The target is a DUF7674 domain-containing protein, possibly just one domain of it.

Target sequence: MLPDAKIPLLIAQQIPALSPGMEQTGPVTQTIRTFTAYTKQLINKGQLQEVKKCFSMAGVLYRNGSTLLKNAIEDVFLYSISPFLEAQQYIKESLPQSLKHLRNQHLKNTLC

Starting binder: SKKLKKEIKKVLEDIAKKYKNKYINKIAENIDEDIEDLSDKKLEKELEKLLKAVEKEKISEKLAEKIMQLLAKTVVN

The two are predicted to dock like this:
């Protein structure tokens, strides 16, 4: 498993615009907060191709990350993105299937 | 891309030479045989399968890091 300390480098390699924000050596949860903030900026700017890249990256991290990283994707990224998904259905279609399933489980649990 | 597929093939070939594990070698060989015909989505799934096998067999942290990098390149473009 890729160590959490290597996650900022992995993100910066694929999404170079995040490279300055990924120089911090804090916990992986902070890395995901930075990544989430950037993704939200792209959504607000309507840059859908770049949003798709961020969603794809989140999917890779969730499926292949440590427990701590998976929890950060669930609790920080998906939680923060969910209001945009409700407002804009076409953004929801860009979400990887694993994250769609996780969000659907969150919605069912809220109803219970 | 053609360059990414060459990079992936090099890693797959090194697995068979270096690590001598039948389970991960079978997965790597299947990818290598089909790589020119695999869609990006199928390649993603096969690389994830390889990554999880490498982690389960505890082969090498360095190899798992490399496979994760290739997976991200494939998915994010």
């Amino acid at each position: 498993m890729l160590p959490d300390a290597k996650i900022p480098l992995l993100i910066a390699q694929q999404i170079p615009a995040l490279s300055p924000g990924m120089e911090q050596t804090g916990p992986v949860t902070q890395t995901i907060r930075t990544f989430t903030a950037y993704t939200k900026q792209l959504i607000n700017k309507g840059q859908l191709q770049e949003v798709k890249k961020c969603f794809s990256m989140a999917g890779v991290l969730y499926r292949n990350g440590s427990t701590l990283l998976k929890n950060a994707i669930e609790d920080v990224f998906l939680y923060s993105i969910s209001p945009f998904l409700e407002a804009q259905q076409y953004i929801k279609e860009s979400l990887p299937q694993s994250l769609k399933h996780l969000r659907n489980q969150h919605l069912k649990n809220t109803l219970c | 891309s053609k360059k990414l597929k060459k990079e992936i093939k090099k890693v797959l070939e090194d697995i068979a030479k270096k690590y001598k594990n039948k389970y991960i070698n079978k997965i790597a060989e299947n990818i290598d045989e089909d790589i020119e015909d695999l869609s990006d989505k199928k390649l993603e799934k096969e690389l994830e399968k390889l990554l999880k096998a490498v982690e389960k067999e505890k082969i090498s942290e360095k190899l798992a890091e490399k496979i994760m990098q290739l997976l991200a390149k494939t998915v994010v473009n």

All structures and binding outcomes here are computed predictions, not measurements.

## Candidate 1

Binder Gln69, on helix 4, only grazes target Leu10, Gln13 and Gln14. Is predicted binding diminished in the Gln69→Asp variant relative to the reference, the best design so far?

Yes, greatly, and no reliable complex emerges. Aspartate may hold its charge too near the greasy target Leu10, or weaken the helix. The starting binder remains the reference.

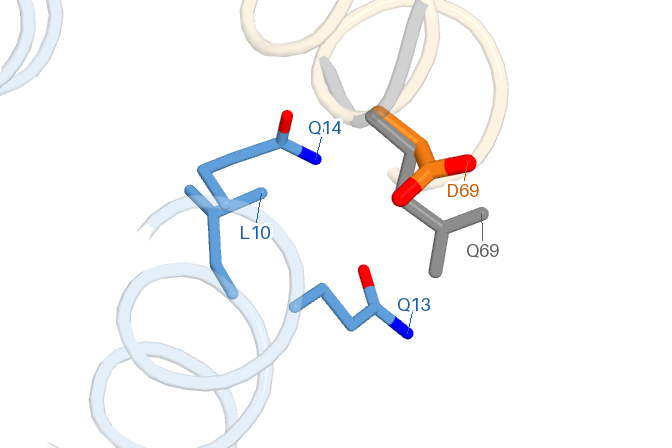
Gln69→Asp overlaid on the reference pose near target Leu10, Gln13 and Gln14, with the old side chain gray, the new one orange and target residues blue. The close-ups each come from a single predicted structure, whose polar contacts are dashed; a bond that most other predictions lack is treated as absent in the text.

## Candidate 2

Suppose Leu71→Val were introduced on helix 4, where the leucine rests against target Val60. What would happen to binding?

Probably little change at all. Valine still reaches Val60, so this contact seems to tolerate a smaller hydrophobic group, although binder Glu48 stops leaning on target Arg63. The reference keeps Leu71.

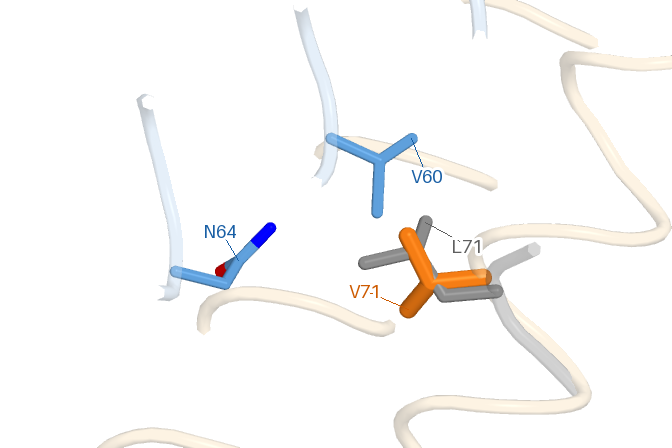
Leu71→Val beside target Val60 and Asn64.

## Candidate 3

Binder Glu55, on helix 3, lies against target Met1 and hydrogen-bonds to its backbone. True or false: with Glu55→Lys, predicted binding falls below the reference's.

False; it is about as good. Lysine still touches Met1 and hydrogen-bonds to the backbone of target Asn64, while binder Lys52 loses its bond to the backbone of target Arg63. Either charge apparently serves here, and Glu55 stays.

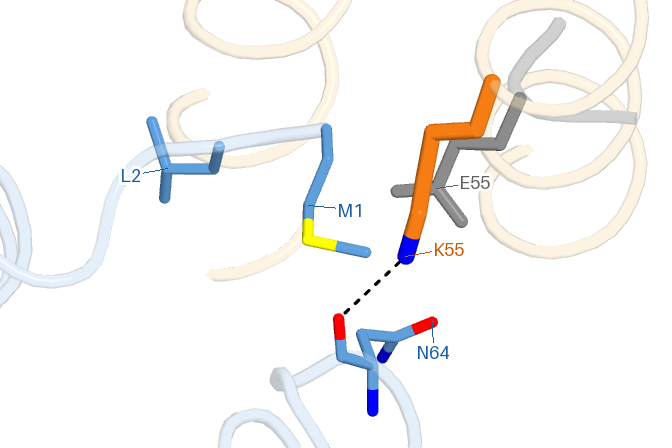
Glu55→Lys with target Met1, Leu2 and Asn64.

## Candidate 4

Binder Val75, on helix 4, sits against target Ser56 and Val60. Is modelled binding diminished by Val75→Ile?

Yes, diminished. Isoleucine keeps both partners, but binder Leu71 leaves target Val60 and binder Ala72 leaves target Met57. The extra bulk may prop the helix away from the target, and the mutation is dropped.

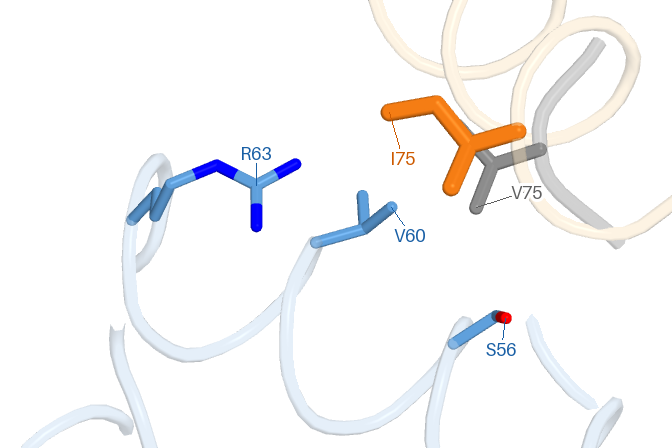
Val75→Ile facing target Ser56, Val60 and Arg63.

## Candidate 5

Suppose Gln69→Glu replaced the glutamine that brushes target Leu10, Gln13 and Gln14. How would binding respond?

It would probably hold steady. Glutamate makes the same faint contacts, so negative charge alone cannot explain the aspartate result; shorter reach or poorer helix formation is more plausible. The reference is unchanged.

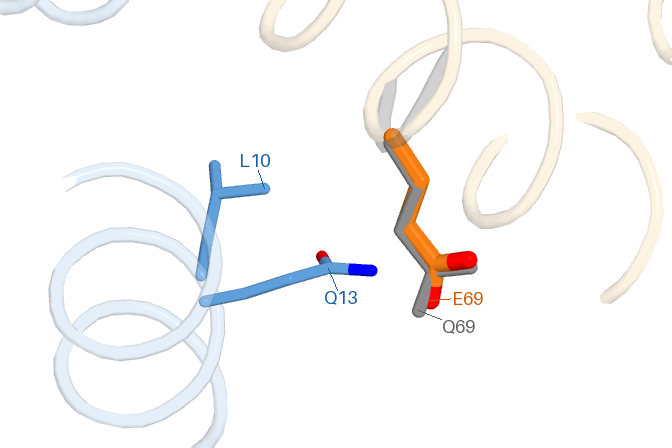
Gln69→Glu near target Leu10 and Gln13.

## Candidate 6

On helix 4, binder Glu65 touches target Leu2 and forms a salt bridge with target Lys6, while Gln69 skims target Leu10, Gln13 and Gln14. True or false: Glu65→Lys + Gln69→Met is expected to bind less well than the reference.

True, far less well, with no dependable binding arrangement. Lysine facing Lys6 would turn attraction into repulsion, but the methionine may contribute too. Neither mutation is kept.

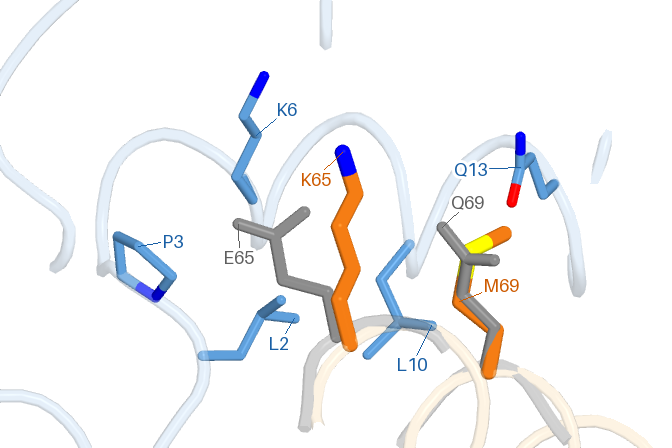
Glu65→Lys + Gln69→Met with target Leu2, Pro3, Lys6, Leu10 and Gln13.

## Candidate 7

Is predicted binding diminished by Val75→Ala, which trims the side chain lying on target Ser56 and Val60?

No; it is enhanced. The backbone of Ala75 hydrogen-bonds to Ser56, and binder Lys73 reaches target Gln14, though binder Ala72 loses target Met57. Taken with the isoleucine result, this suggests that a small residue lets the helix settle closer. This candidate becomes the reference.

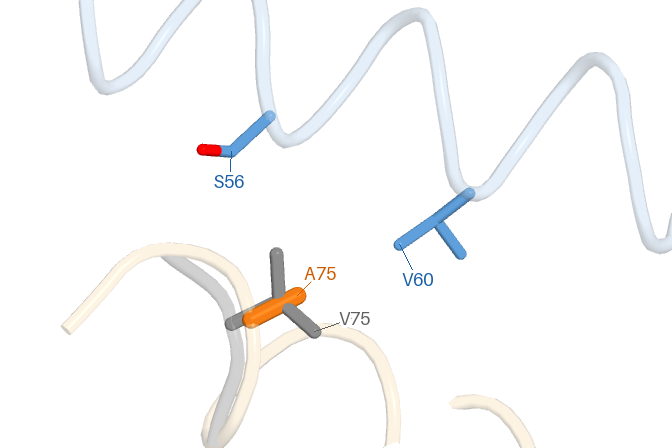
Val75→Ala opposite target Ser56 and Val60.

## Candidate 8

Suppose Gln69→Arg were introduced, where glutamine still makes only glancing contact with target Leu10, Gln13 and Gln14. What would binding do?

Most likely very little. Arginine touches the same residues just as lightly. Long polar side chains of either charge seem acceptable here, perhaps because their tips can reach water. Gln69 stays in the reference.

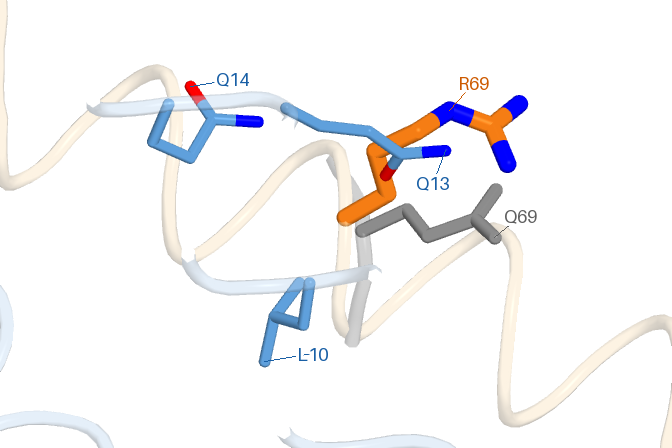
Gln69→Arg alongside target Leu10, Gln13 and Gln14.

## Candidate 9

Near the end of helix 4, binder Val76 nestles against target Gln14, Lys53 and Met57. True or false: Val76→Ala lowers predicted binding.

True, and by a wide margin. Alanine only grazes target Lys53 and Ser56. Binder Ala72 also loses target Leu10, and binder Lys52 its bond to the backbone of target Arg63. Unlike its neighbour at 75, position 76 appears to need hydrophobic bulk, so Val76 is retained.

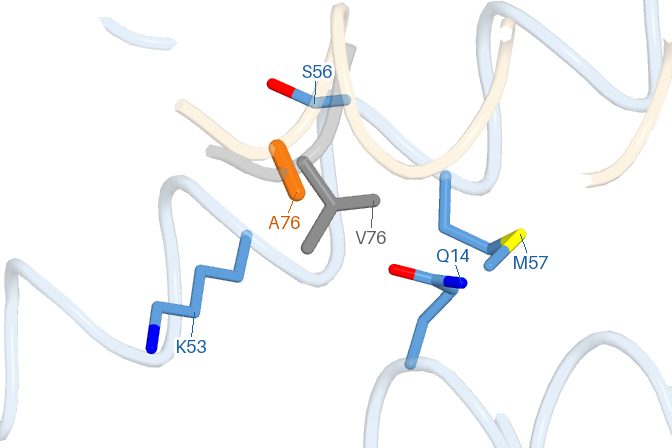
Val76→Ala among target Gln14, Lys53, Ser56 and Met57.

## Candidate 10

Binder Leu51, on helix 3, leans on target Asn64. Is computed binding diminished in the Leu51→Phe variant?

No, it is essentially unchanged. The ring lies on Asn64 without finding another partner. Binder Ala72 regains target Met57 while binder Lys52 loses a hydrogen bond to Asn64, which may amount to an even trade. The reference stands.

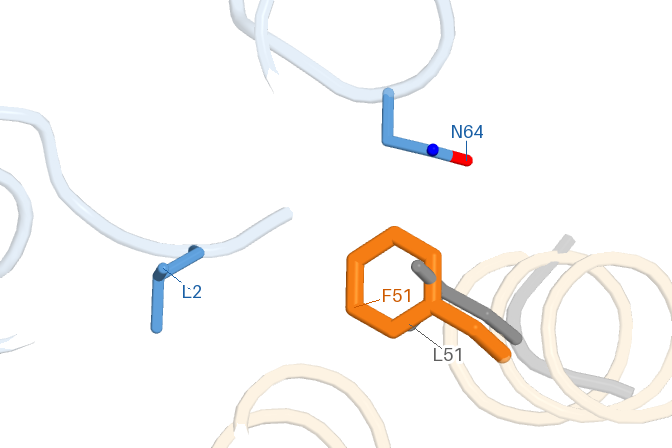
Leu51→Phe near target Leu2 and Asn64.

## Candidate 11

Binder Glu48, on helix 3, lies against target Arg63 and Asn64, forming a salt bridge with the first and a hydrogen bond with the second. Suppose Glu48→Ile were introduced. What would become of binding?

It would probably weaken sharply; no convincing complex is predicted. Isoleucine can make neither polar interaction and would likely leave both target side chains poorly satisfied. Glu48 is kept.

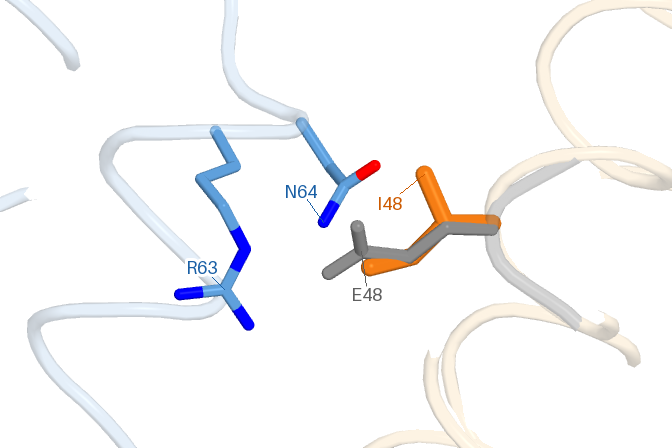
Glu48→Ile superimposed on the reference pose at target Arg63 and Asn64.

## Candidate 12

Binder Glu44, on helix 3, forms a salt bridge with target Arg63. Binder Glu65 forms one with target Lys6 and also touches target Leu2 and Pro3. True or false: Glu44→Asp + Glu65→Lys falls short of the reference in predicted binding.

True, far short, and the binder finds no trustworthy placement. Both candidates carrying Lys65 fare badly, consistent with repulsion from Lys6, but neither isolates it. The pair is discarded.

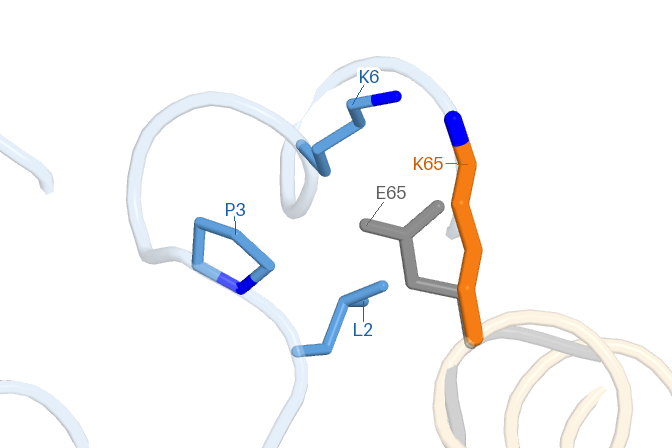
Glu65→Lys laid onto the reference pose by target Leu2, Pro3 and Lys6.

## Candidate 13

Binder Glu44 pairs with target Arg63, and Gln69 lightly touches target Leu10, Gln13 and Gln14. Is modelled binding diminished by Glu44→Asp + Gln69→Arg?

Yes, it drops. Arg69 lies against Leu10 and hydrogen-bonds to Gln13, but Asp44 has no lasting target contact. Binder Ala72 gains target Met57 as Leu71 loses target Val60. Since Gln69→Arg alone is neutral, the likely cause is that aspartate is too short to hold Arg63. Neither mutation is adopted.

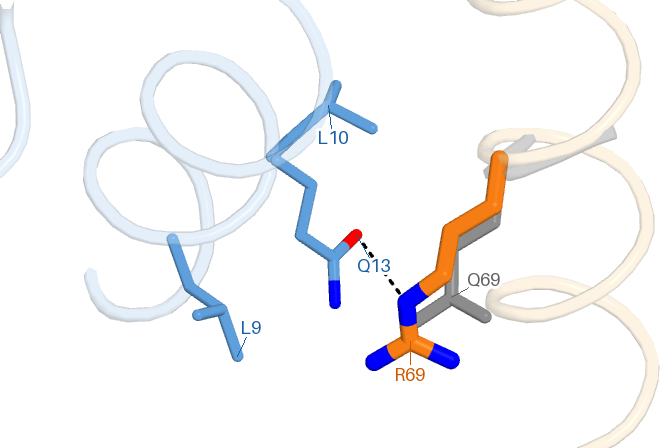
Gln69→Arg beside target Leu9, Leu10 and Gln13.

## Candidate 14

Suppose Ala75→Leu were made at the residue whose backbone hydrogen-bonds to target Ser56. What would happen to binding?

It would likely become much weaker, with no credible complex modelled. Alanine now ranks above valine, and both isoleucine and leucine lose ground, suggesting there is little room opposite Ser56. Ala75 remains.

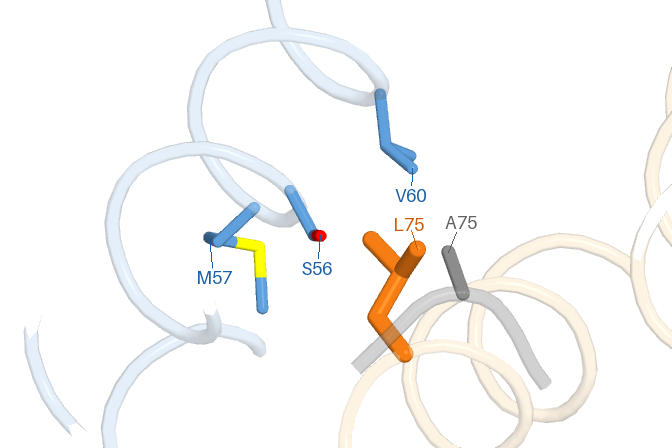
Ala75→Leu overlaid on the reference pose against target Ser56, Met57 and Val60.

## Candidate 15

On helix 4, binder Gln69 skims target Leu10, Gln13 and Gln14, and Ala72 contacts target Leu10 and Gln14. True or false: with Gln69→Arg + Ala72→Leu, predicted binding no longer matches the reference's strength.

False; it is stronger now. Leu72 keeps alanine's partners and adds target Met57 and Val60, while Arg69 settles onto Leu10 and Gln13. Binder Glu55 hydrogen-bonds to the backbone of target Leu2, and binder Glu61 meets target Pro3, although binder Lys52 gives up its bonds to target Arg63 and Asn64.

Arginine alone is neutral, so leucine filling a hydrophobic hollow is the likelier source of the gain, though the two may cooperate. Both enter the reference.

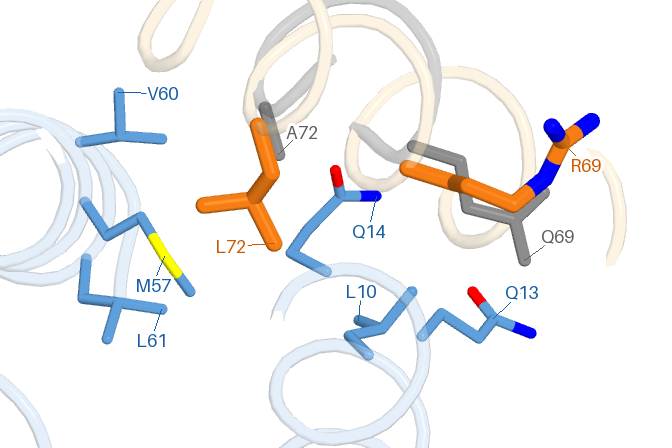
Gln69→Arg + Ala72→Leu with target Leu10, Gln13, Gln14, Met57, Val60 and Leu61.

## Candidate 16

Binder Leu72 spans target Leu10, Gln14, Met57 and Val60, and Val76 rests on target Lys53 and Met57. Is expected binding diminished by Leu72→Ile + Val76→Asn?

Yes, it is lower. Ile72 loses Leu10, as does binder Arg69, and Asn76 loses Met57. Contacts gained elsewhere, including binder Met68 with Val60, do not appear to compensate. Isoleucine's different branching, asparagine's polarity or both could be responsible. The reference keeps Leu72 and Val76.

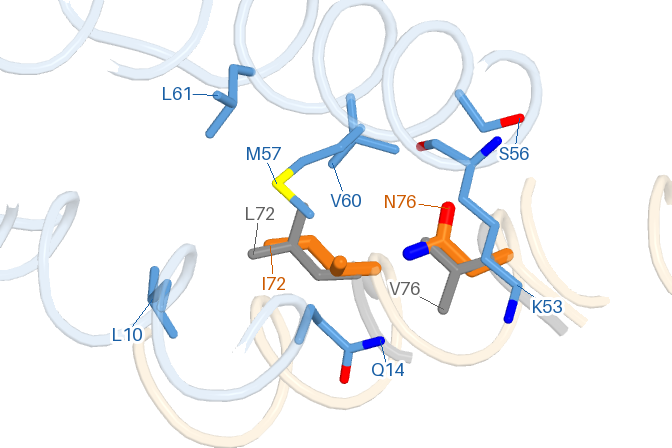
Leu72→Ile + Val76→Asn facing target Leu10, Gln14, Lys53, Met57 and Val60.

## Candidate 17

Suppose Met68→Phe were introduced on helix 4, where methionine lies against target Leu2, Leu10 and Asn64. How would binding change?

Probably hardly at all. The ring keeps those partners and adds target Val60 and Leu61. The site evidently accommodates either large hydrophobic residue, but the contacts do not explain why broader coverage brings no gain. Met68 stays.

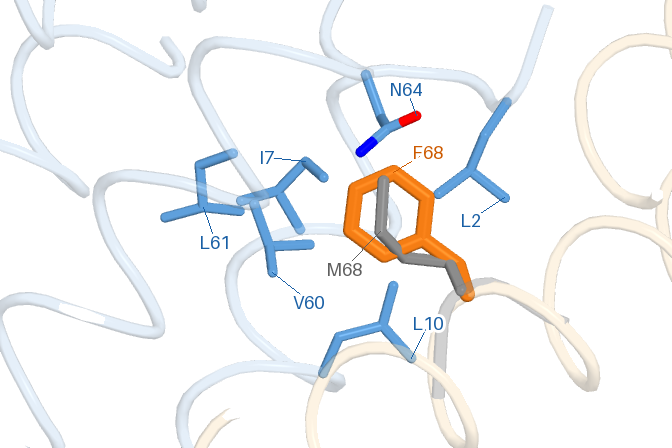
Met68→Phe amid target Leu2, Leu10, Val60, Leu61 and Asn64.

## Candidate 18

Binder Leu51 still rests on target Asn64, in a reference that now carries Arg69 and Leu72. True or false: here, Leu51→Phe reduces predicted binding.

False; it improves. The ring now reaches target Leu2 as well as Asn64, and binder Met68 trades Asn64 for target Val60. The same mutation is neutral in candidate 10, so the intervening changes may position the binder to let phenylalanine cover Leu2. This candidate becomes the reference.

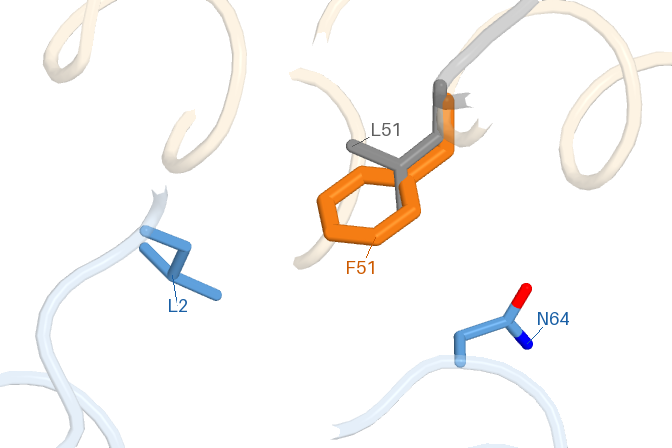
Leu51→Phe with target Leu2 and Asn64.

## Candidate 19

Is predicted binding diminished by Phe51→Gln, which replaces the ring lying across target Leu2 and Asn64?

Yes, it weakens. Glutamine loses Leu2 and only brushes Asn64, and binder Met68 shifts from target Val60 back to Asn64. Although asparagine is polar, this site seems to prefer nonpolar cover. Phe51 is retained.

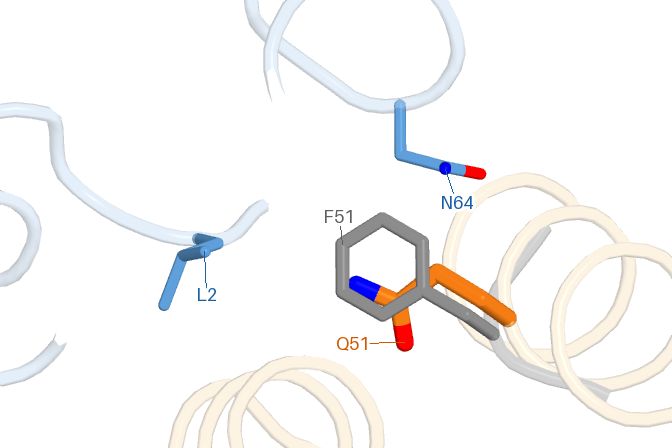
Phe51→Gln next to target Leu2 and Asn64.

## What the predictions favor

The best design overall is candidate 18, carrying Leu51→Phe + Gln69→Arg + Ala72→Leu + Val75→Ala. It has a confidently modelled interface and is predicted to bind far better than the starting binder.

Final binder: SKKLKKEIKKVLEDIAKKYKNKYINKIAENIDEDIEDLSDKKLEKELEKLFKAVEKEKISEKLAEKIMRLLLKTAVN

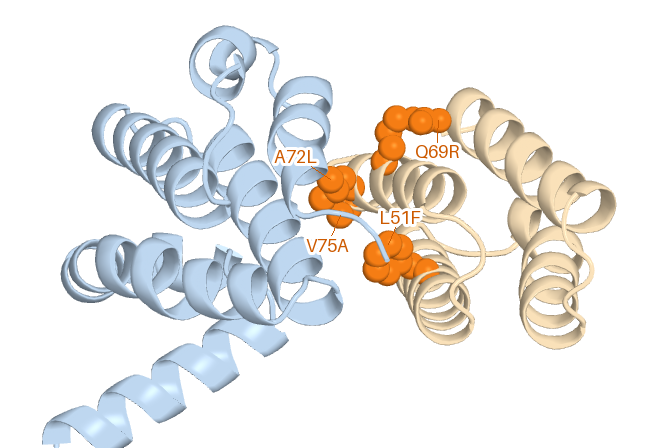
The final complex, with the target pale blue, the binder pale orange and side chains that differ from the start shown as orange spheres.

The predictions favor a hydrophobic face on binder helix 4, covering target Leu2, Leu10, Met57, Val60 and Leu61. Leucine suits position 72, methionine or phenylalanine 68, and leucine or valine 71. Valine at 76 covers target Lys53 and Met57, whereas position 75, opposite target Ser56, does best with alanine. On helix 3, phenylalanine at 51 helps when it can reach target Leu2.

Around this core, they favor glutamates at binder positions 44 and 48 for target Arg63, with Glu48 also bonding to target Asn64. Glutamate at 65, beside target Lys6, looks worth keeping, although it is replaced only in paired mutations. Position 55 accepts either charge, and 69 accepts glutamine, glutamate or arginine.

The changes to avoid, by these predictions, are extra bulk at 75, alanine at 76, glutamine at 51, isoleucine at 48 and aspartate at 69, and probably also aspartate at 44 and lysine at 65.